Mutating a minibinder against an AAA domain-containing protein

A tryptophan on the target's first strand offers a broad aromatic ring to the binder, between a strand edge and the largely nonpolar face of a helix. The target is an AAA domain-containing protein from Gammaproteobacteria, possibly just one domain of it, and the binder is an 89-residue minibinder. Every structure and binding effect described here is computed rather than measured.

Target sequence: MRVWAVANQKGGVGKTTSSIALAGLLAEAGKRVVVVDLDPHGSMTSYFGYDPDSLEHSSYDLFLHKGNVPQDLPGQLLLGTSHERISLLPSSTALATLERQSPGQSGLGLVIAKSLAQLWQDFDYAVIDSPRCSGC

Starting binder: PRYSFRSLLIAFLRMLINALDNDDDDDGVGFLVVVVSDDDDDDDDDDDDKETKLRIFESMFEFIVSQVDDEKAEKLKAAFEKFKEKYFP

Predicted starting complex, target first:
């Protein structure tokens, strides 16, 4: 599995558009794609028809175990999309509180790496829609 | 001005996939960061904006190239020159 993370440098709406386009292009090429929405705004999650304010379970759940991702949790969080080769690991607005609950906690990337390691055989690509960098 | 930023972005991403996906051996390069620096979706598409759009894609490209080995970097550079010739003649 290859992992492509999409980030923005300033204010851009192009981050989520790029993430969606990349996933669509890979799926058209016959690849199995997991899209991971880590942005608390949930623009990718909303694009696929889910409400990031009302989901009980989301990518936020991966960060609640002190860096230890429970076995099978990433697979249980997956939602279907309108494209049979694209699965969604949705965001929630609760992600905005992550820095407040554990300010300065490192290893957020390690949580995602461990989560994707559990999905390694199920997908050819992971496309990560990273949090926006406001005010950077 | 016949190309919107979104259509250029799709073409750029397709170039990346075509240059990077045909590698049978994932030599530890399982991770790539794409940084998008588009500020705004203004309708300012005159000739001056072409140079601004090109600089955005050059910046994105330089960051991508810094993350790959020399063999992939050469493939990407050749593909990006073709992209520039087609969309920014």
């Amino acid at each position: 599995m290859r992992v492509w993370a999409v980030a923005n440098q300033k204010g851009g709406v192009g981050k989520t558009t790029s993430s969606i386009a990349l996933a669509g292009l890979l799926a058209e090429a016959g690849k199995r794609v997991v899209v991971v929405d880590l942005d608390p705004h949930g623009s990718m999650t909303s694009y696929f028809g889910y409400d990031p304010d009302s989901l009980e379970h989301s990518s936020y759940d991966l960060f609640l175990h002190k860096g230890n991702v429970p076995q099978d949790l990433p697979g249980q969080l997956l939602l279907g999309t309108s494209h049979e080769r694209i699965s969604l690991l949705p965001s929630s607005t609760a992600l905005a509180t992550l820095e407040r609950q554990s300010p300065g906690q490192s290893g957020l990337g390690l949580v995602i790496a461990k989560s994707l390691a559990q999905l390694w055989q199920d997908f050819d690509y992971a496309v990560i829609d990273s949090p926006r960098c406001s005010g950077c | 001005p016949r190309y919107s930023f979104r259509s250029l972005l799709i073409a750029f991403l397709r170039m990346l996939i075509n240059a990077l996906d045909n590698d049978d051996d994932d030599d530890g390069v399982g991770f790539l960061v794409v940084v998008v620096s588009d500020d705004d979706d203004d309708d300012d598409d005159d000739d001056d904006d072409k140079e601004t759009k090109l600089r955005i894609f050059e910046s994105m490209f330089e960051f991508i190239v810094s993350q790959v080995d020399d063999e992939k970097a050469e493939k990407l550079k050749a593909a990006f020159e073709k992209f520039k010739e087609k969309y920014f003649p």

The binder's first helix lays Leu9, Ile10, Leu13 and Ile17 against the target helix that carries Ser18, Leu22, Leu25 and Leu26. Binder Leu16, Ile17, Leu20 and Leu32 gather around the target's tryptophan, Trp4, while binder residues 30 to 36 pair their backbone with target residues 3 to 9. Each round mutates the reference, meaning the best design so far, and is compared with it.

Round 1. R6Y and F31Y are made together, and computed binding goes down. In the binder's helix, Tyr6 rests on target Thr17, which arginine only grazed. In its strand, Tyr31 loses the packing that phenylalanine had on target Val3 and Ala5. The binder shifts, and its Leu32 gives up both target Trp4 and a backbone hydrogen bond to Val3. The added hydroxyl at 31 may suit that nonpolar patch poorly, though either mutation could cause the shift.

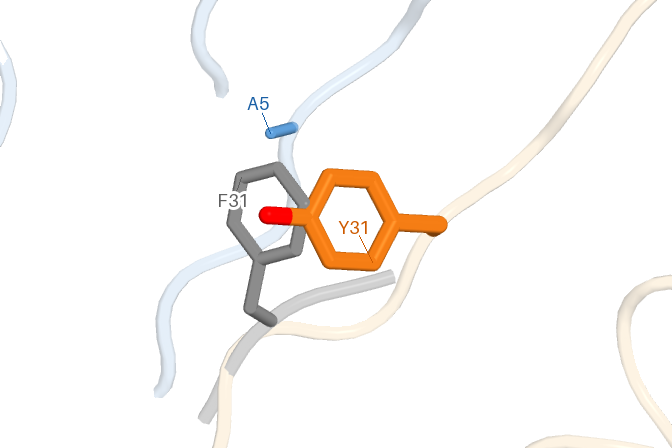
F31Y near target Ala5, with the old binder laid onto the new pose, the old side chain in gray, the new one in orange and the target in blue. Here and below, any dashes link polar atoms that lie close in one sampled model; the text goes by what most predictions agree on, which may be fewer bonds.

Round 2. With L20E, predicted binding is greatly reduced. Leu20, in the binder's helix, lies against target Trp4 and makes a backbone hydrogen bond to target Arg2. The variant cannot be placed reliably on the target. Glutamate might look like a partner for the arginine, but replacing the ring's nonpolar cover with a charge probably costs more than it offers.

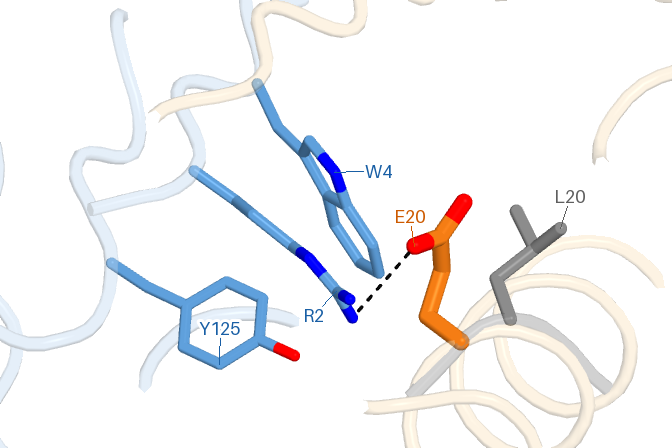
L20E beside target Arg2, Trp4 and Tyr125.

Round 3. L9H leaves predicted binding essentially unchanged. Like leucine, histidine at this helix position sits against target Ser18, and it adds a hydrogen bond to that serine. The bond may only repay the cost of taking both polar groups out of water. The starting design remains the reference.

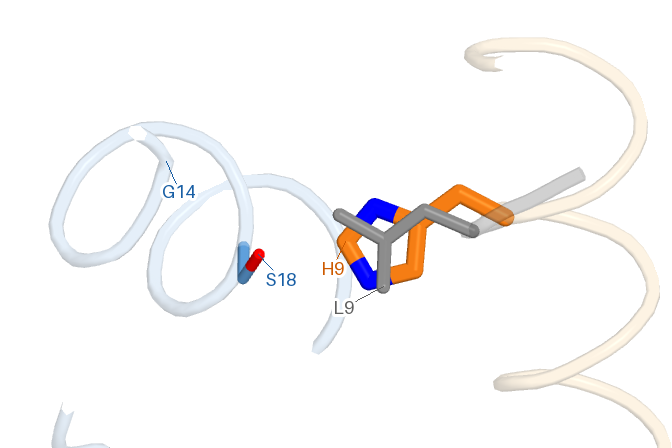
L9H with target Gly14 and Ser18.

Round 4. The pair F31M and V36L is disfavored by the calculation. In the binder's strand, Phe31 covers target Val3 and Ala5, while Val36 touches target Gly14 and shares backbone hydrogen bonds with Ala7 and Gln9. The variant has no dependable pose. Both replacements are still hydrophobic, so shape or a lower preference for strands may be the difficulty.

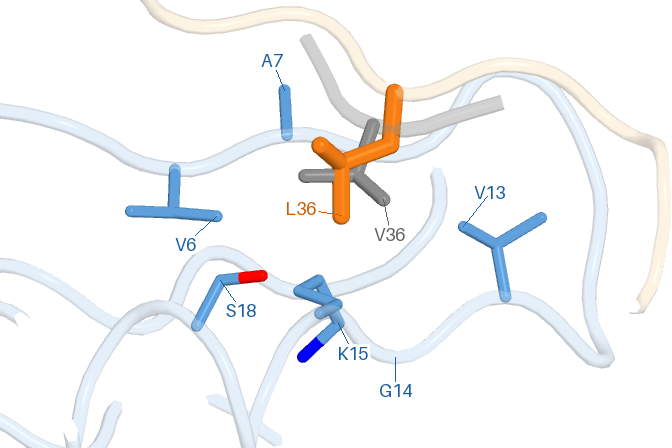
V36L among target Val6, Ala7, Gly14 and Ser18.

Round 5. Combining R6Y with R14V sends computed binding sharply down. These arginines of the binder's helix only brush target Thr17 and Leu25, respectively, and the variant's placement is uncertain. Such light contacts do not explain so large a loss, and neither mutation is tested alone.

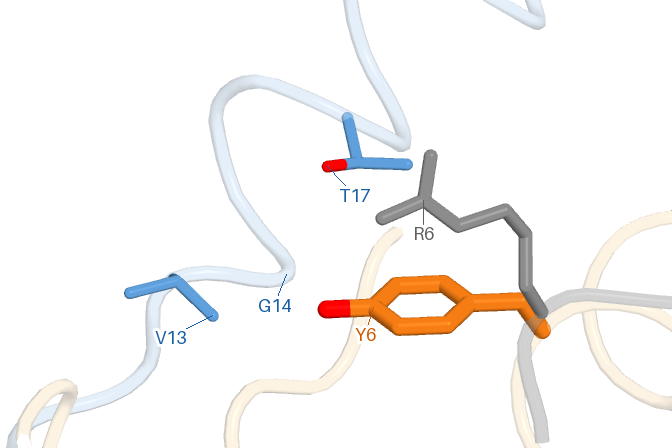
R6Y near target Val13, Gly14 and Thr17, with the variant laid onto the reference pose.

Round 6. A design carrying I10A and L20Q is expected to be a much weaker binder. The original helix residues cover target Leu25 and Trp4, respectively, and no convincing complex forms with their replacements. Alanine shortens one hydrophobic side chain and glutamine makes the other polar. The result agrees with round 2, although the truncation at position 10 may contribute too.

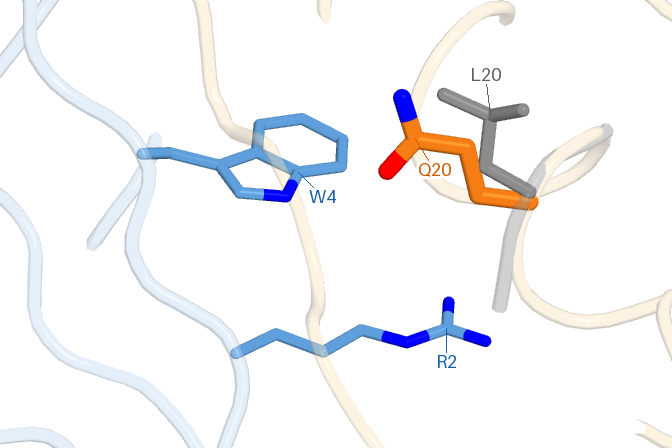
L20Q by target Arg2 and Trp4, with the variant superimposed on the reference pose.

Round 7. L9M and L16A together reduce predicted binding by a wide margin. From the binder's helix, Leu9 meets target Ser18 and Leu16 meets target Trp4, but the variant's contacts cannot be trusted. Since position 9 tolerates histidine, the loss of bulk beside the tryptophan is the likelier cause, though this pair cannot establish it.

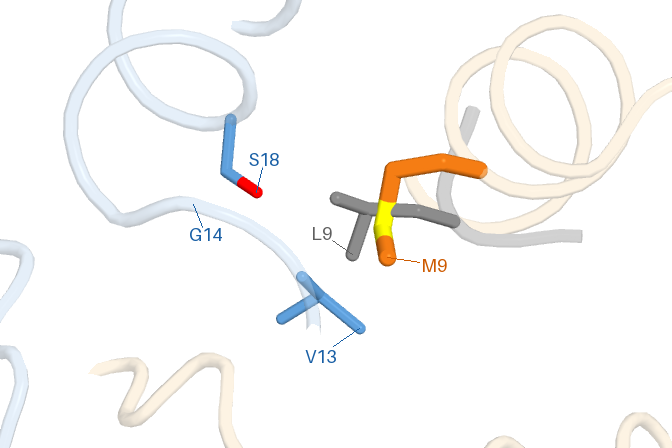
L9M alongside target Val13, Gly14 and Ser18.

Round 8. For L16F with D21E, computed binding goes down steeply. Binder Asp21 forms a salt bridge with target Lys31 and a hydrogen bond with target Tyr125, and the variant finds no settled position. Glutamate keeps the charge but reaches farther, which could spoil that geometry. Phenylalanine at 16 could equally crowd target Trp4.

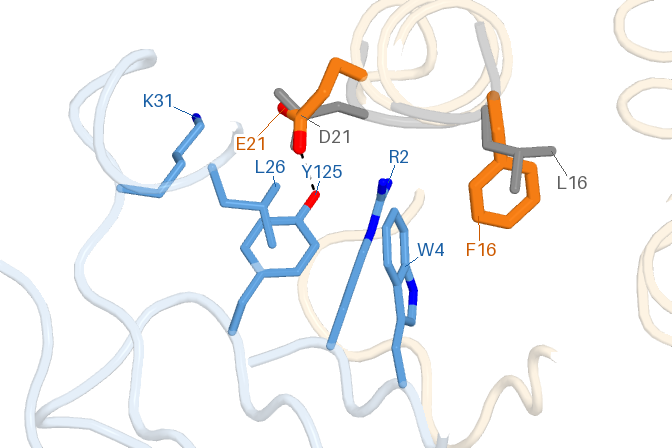
D21E and L16F with target Arg2, Trp4, Lys31 and Tyr125.

Round 9. I17V and L32V are strongly disfavored by the calculation. Ile17 of the binder's helix spans target Trp4, Leu22, Leu25 and Leu26, and Leu32 reaches the same tryptophan from the binder's strand. No reliable arrangement emerges for the variant. Each valine is only one carbon smaller, but together they may leave a gap in a closely fitted hydrophobic cluster.

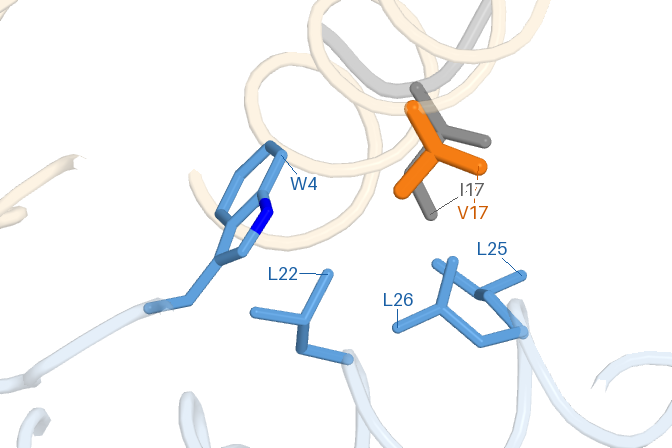
I17V facing target Trp4, Leu22, Leu25 and Leu26.

Round 10. G30V is expected to make a far weaker binder. Gly30, in the loop entering the binder's strand, pairs its backbone with target Val3, whereas the valine variant has no well-defined pose. A side chain that branches right next to the backbone may clash here or restrict the conformation the loop needs.

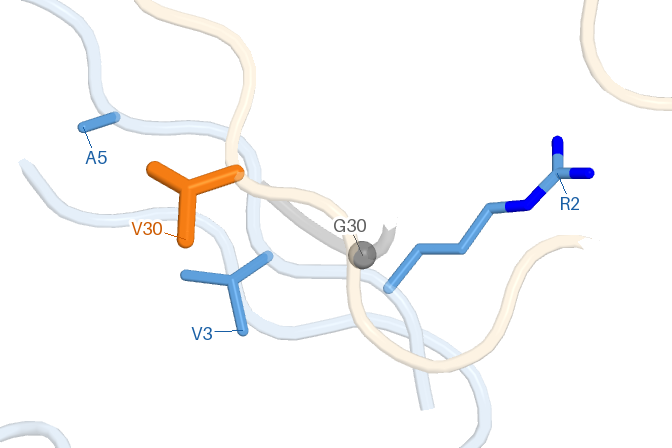
G30V near target Arg2, Val3 and Ala5, with the variant placed on the reference pose.

Round 11. With S37L and D40E, predicted binding is improved. Both lie in the loop after the binder's strand. Ser37 scarcely reached target Gln9, but Leu37 packs against it, plausibly using the nonpolar stem of the glutamine. Position 40 has no lasting target contact before or after, so leucine is the more obvious explanation, without being isolated. Both mutations enter the reference.

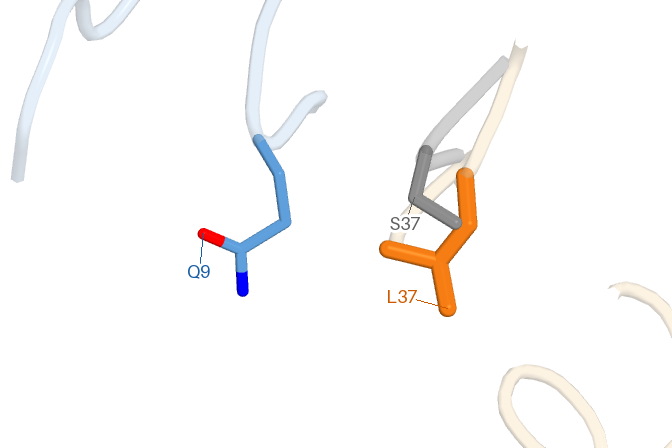
S37L next to target Gln9.

Round 12. V36I and T52R follow, and computed binding goes up. Ile36 keeps valine's contact with target Gly14 and its backbone bond to Ala7, while gaining packing on target Ser18 and a backbone bond to Gln9. Unlike the leucine of round 4, isoleucine adds a carbon while retaining the beta branching that suits a strand, which may matter. Position 52, in the binder's second helix, makes no steady target contact but could act indirectly. Both are carried forward.

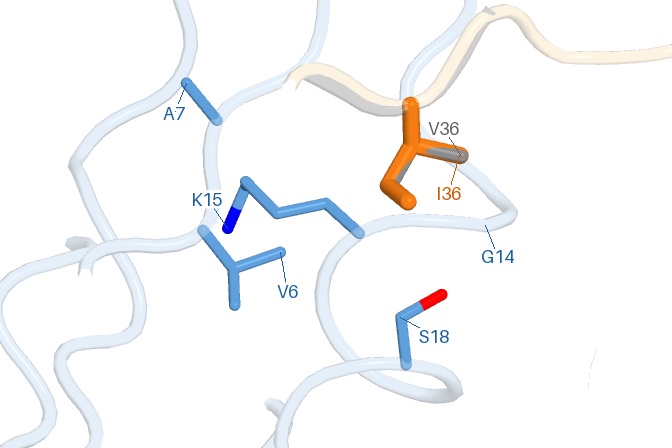
V36I amid target Val6, Ala7, Gly14 and Ser18.

Round 13. Under R14Y and L32R, predicted binding is severely reduced. In the current reference, binder Arg14 leans on target Leu25, and binder Leu32 touches Trp4 while pairing with the target backbone at Val3 and Ala5. The variant yields no trustworthy complex. Putting a charge into the cluster around the tryptophan seems costly, though the tyrosine may share responsibility.

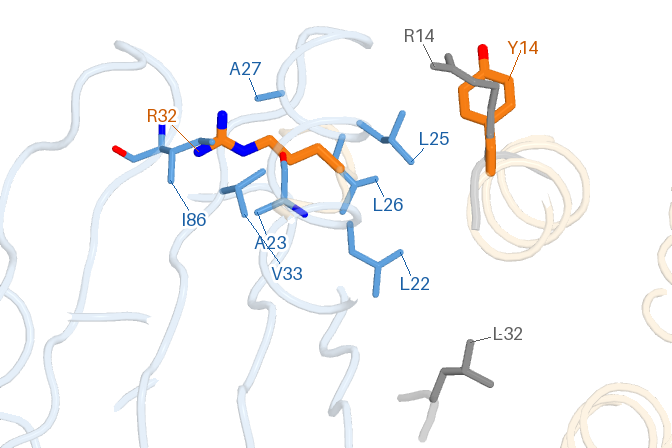
L32R and R14Y with target Leu22, Leu25 and Leu26, the variant overlaid on the reference pose.

Round 14. L13T is heavily disfavored by the calculation. Leu13 extends from the binder's helix onto target Ser18 and Leu22, and with threonine the binding position becomes uncertain. Threonine is shorter, more polar and less suited to helices, so it may weaken both the contact and the helix that presents it.

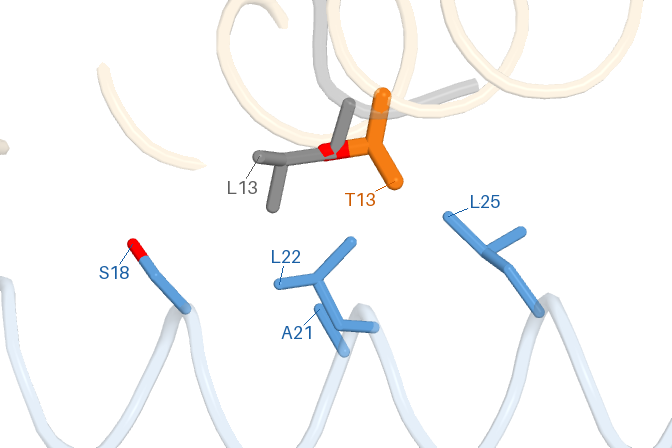
L13T opposite target Ser18, Ala21, Leu22 and Leu25, with the variant laid onto the reference pose.

Round 15. L32A takes computed binding far down. The variant cannot be positioned with confidence, even though alanine could in principle make leucine's backbone bonds to target Val3 and Ala5. This single mutation shows that the side chain matters, probably through its packing on target Trp4. That reading also fits the valine and arginine tried here earlier.

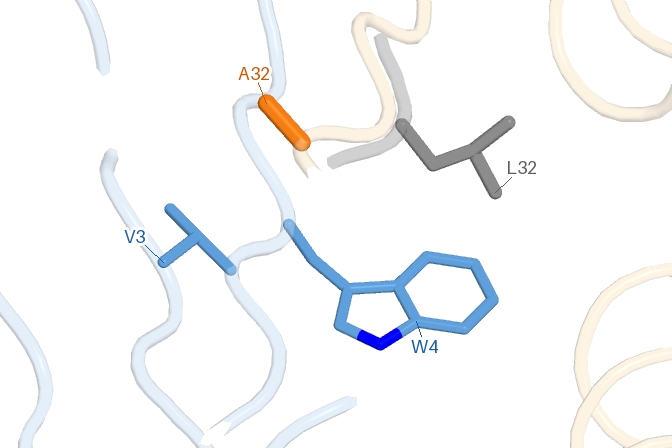
L32A beside target Val3 and Trp4.

Round 16. L9H returns alongside V29E, and the design is expected to be a weaker binder. His9 again hydrogen-bonds to target Ser18, which Leu9 now only skims. In the binder's loop, Glu29 loses valine's faint contact with target Arg2 and Trp4. Elsewhere, binder Leu13 leaves target Ser18 and binder Phe31 gains target Ala5. Histidine was neutral in an earlier reference, so suspicion falls tentatively on the new charge near the tryptophan.

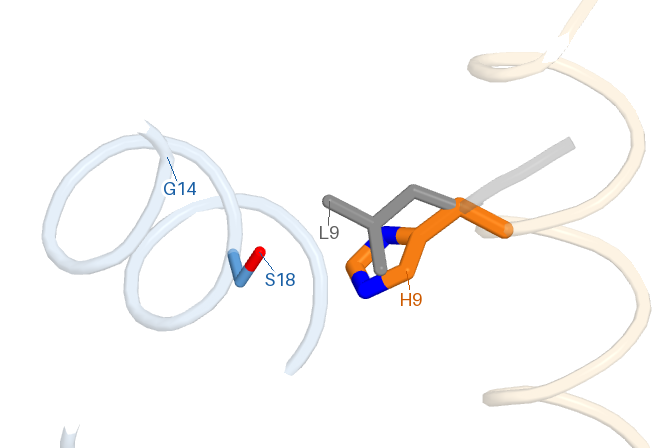
L9H shown against target Gly14 and Ser18.

Round 17. V34I is favored by the calculation. Either residue at this strand position pairs with the backbone of target Ala5 and Ala7, and binder Ile36 actually loses its backbone bond to target Gln9. The contacts therefore do not explain the gain, although a slightly larger beta-branched side chain might fill space better. Ile34 joins the reference.

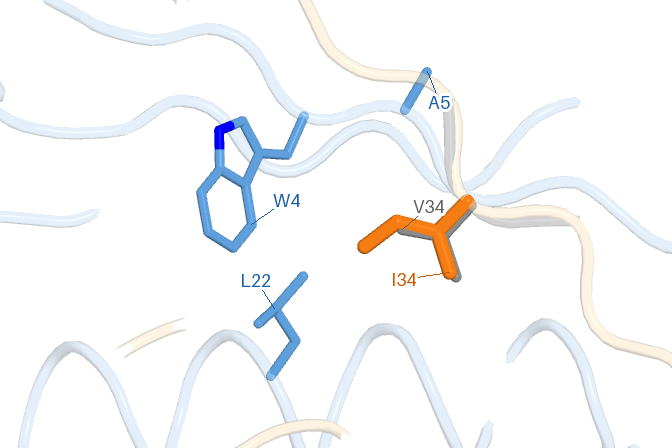
V34I near target Trp4, Ala5 and Leu22.

Round 18. After R14K, predicted binding is about the same. Binder Arg14 now both rests on target Leu25 and forms a salt bridge with target Glu28. Lysine keeps the packing but loses the bridge, suggesting that a long, positively charged side chain serves here without that particular ion pair. The reference keeps arginine.

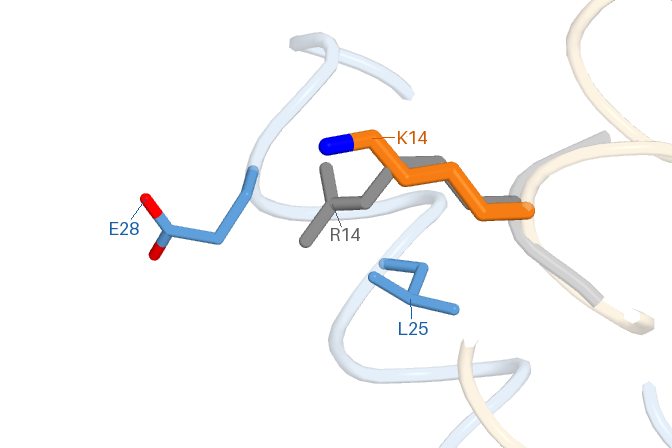
R14K with target Leu25 and Glu28.

Round 19. L20F paired with G30Q leaves computed binding roughly level. Phe20 retains leucine's contacts with target Trp4 and Arg2 and adds packing on the arginine. Gln30 keeps the backbone bond to target Val3, and both it and binder Gly28 pair with target Met1, so glycine is not indispensable at 30. Binder Ile34 also reaches target Trp4, but binder Asp21 loses target Tyr125 and its salt bridge to Arg2. These gains and losses may cancel, and neither mutation is kept.

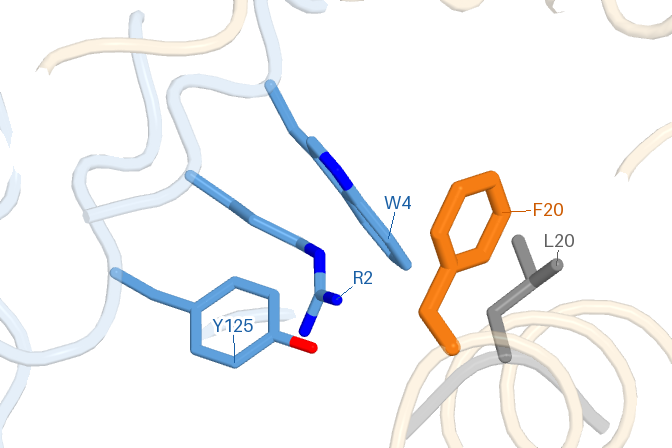
L20F beside target Arg2, Trp4 and Tyr125.

The best design is the reference from round 17, which carries V34I, V36I, S37L, D40E and T52R. It is expected to be a far stronger binder than the start, and its interface is modelled with confidence.

Final binder: PRYSFRSLLIAFLRMLINALDNDDDDDGVGFLVIVILDDEDDDDDDDDDKERKLRIFESMFEFIVSQVDDEKAEKLKAAFEKFKEKYFP

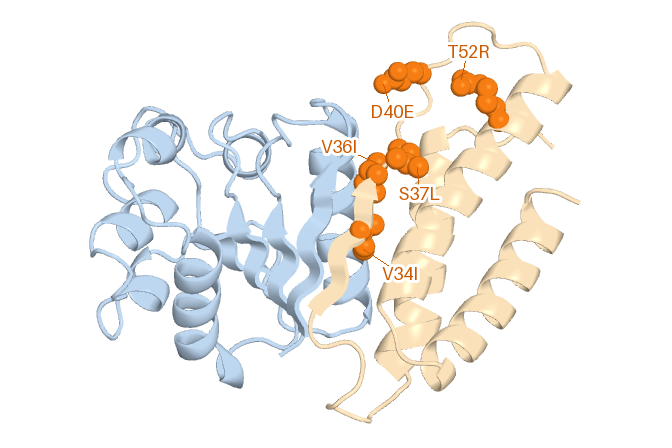
The whole final complex, with the target in pale blue, the binder in pale orange and the side chains that differ from the start as orange spheres.

Against this target, the predictions favor a binder that pairs with the target's first strand while covering Trp4 and the neighboring helix with sizeable hydrophobic side chains. Binder Leu13, Ile17, Leu20 and Leu32 form that core, with single mutations supporting the leucines. Phenylalanine is tolerated at 20, at least alongside G30Q. At the rim, binder Asp21 meets target Arg2, Lys31 and Tyr125, and position 14 accepts arginine or lysine.

Along the binder's strand and just beyond it, the favored residues are isoleucine at 34 and 36 and leucine at 37, although only Ile34 is tested alone. The predictions argue against shrinking the core side chains, placing polar or charged groups against the tryptophan, and putting valine at 30. They also give little reason to pursue an extra hydrogen bond or salt bridge at the edge for its own sake.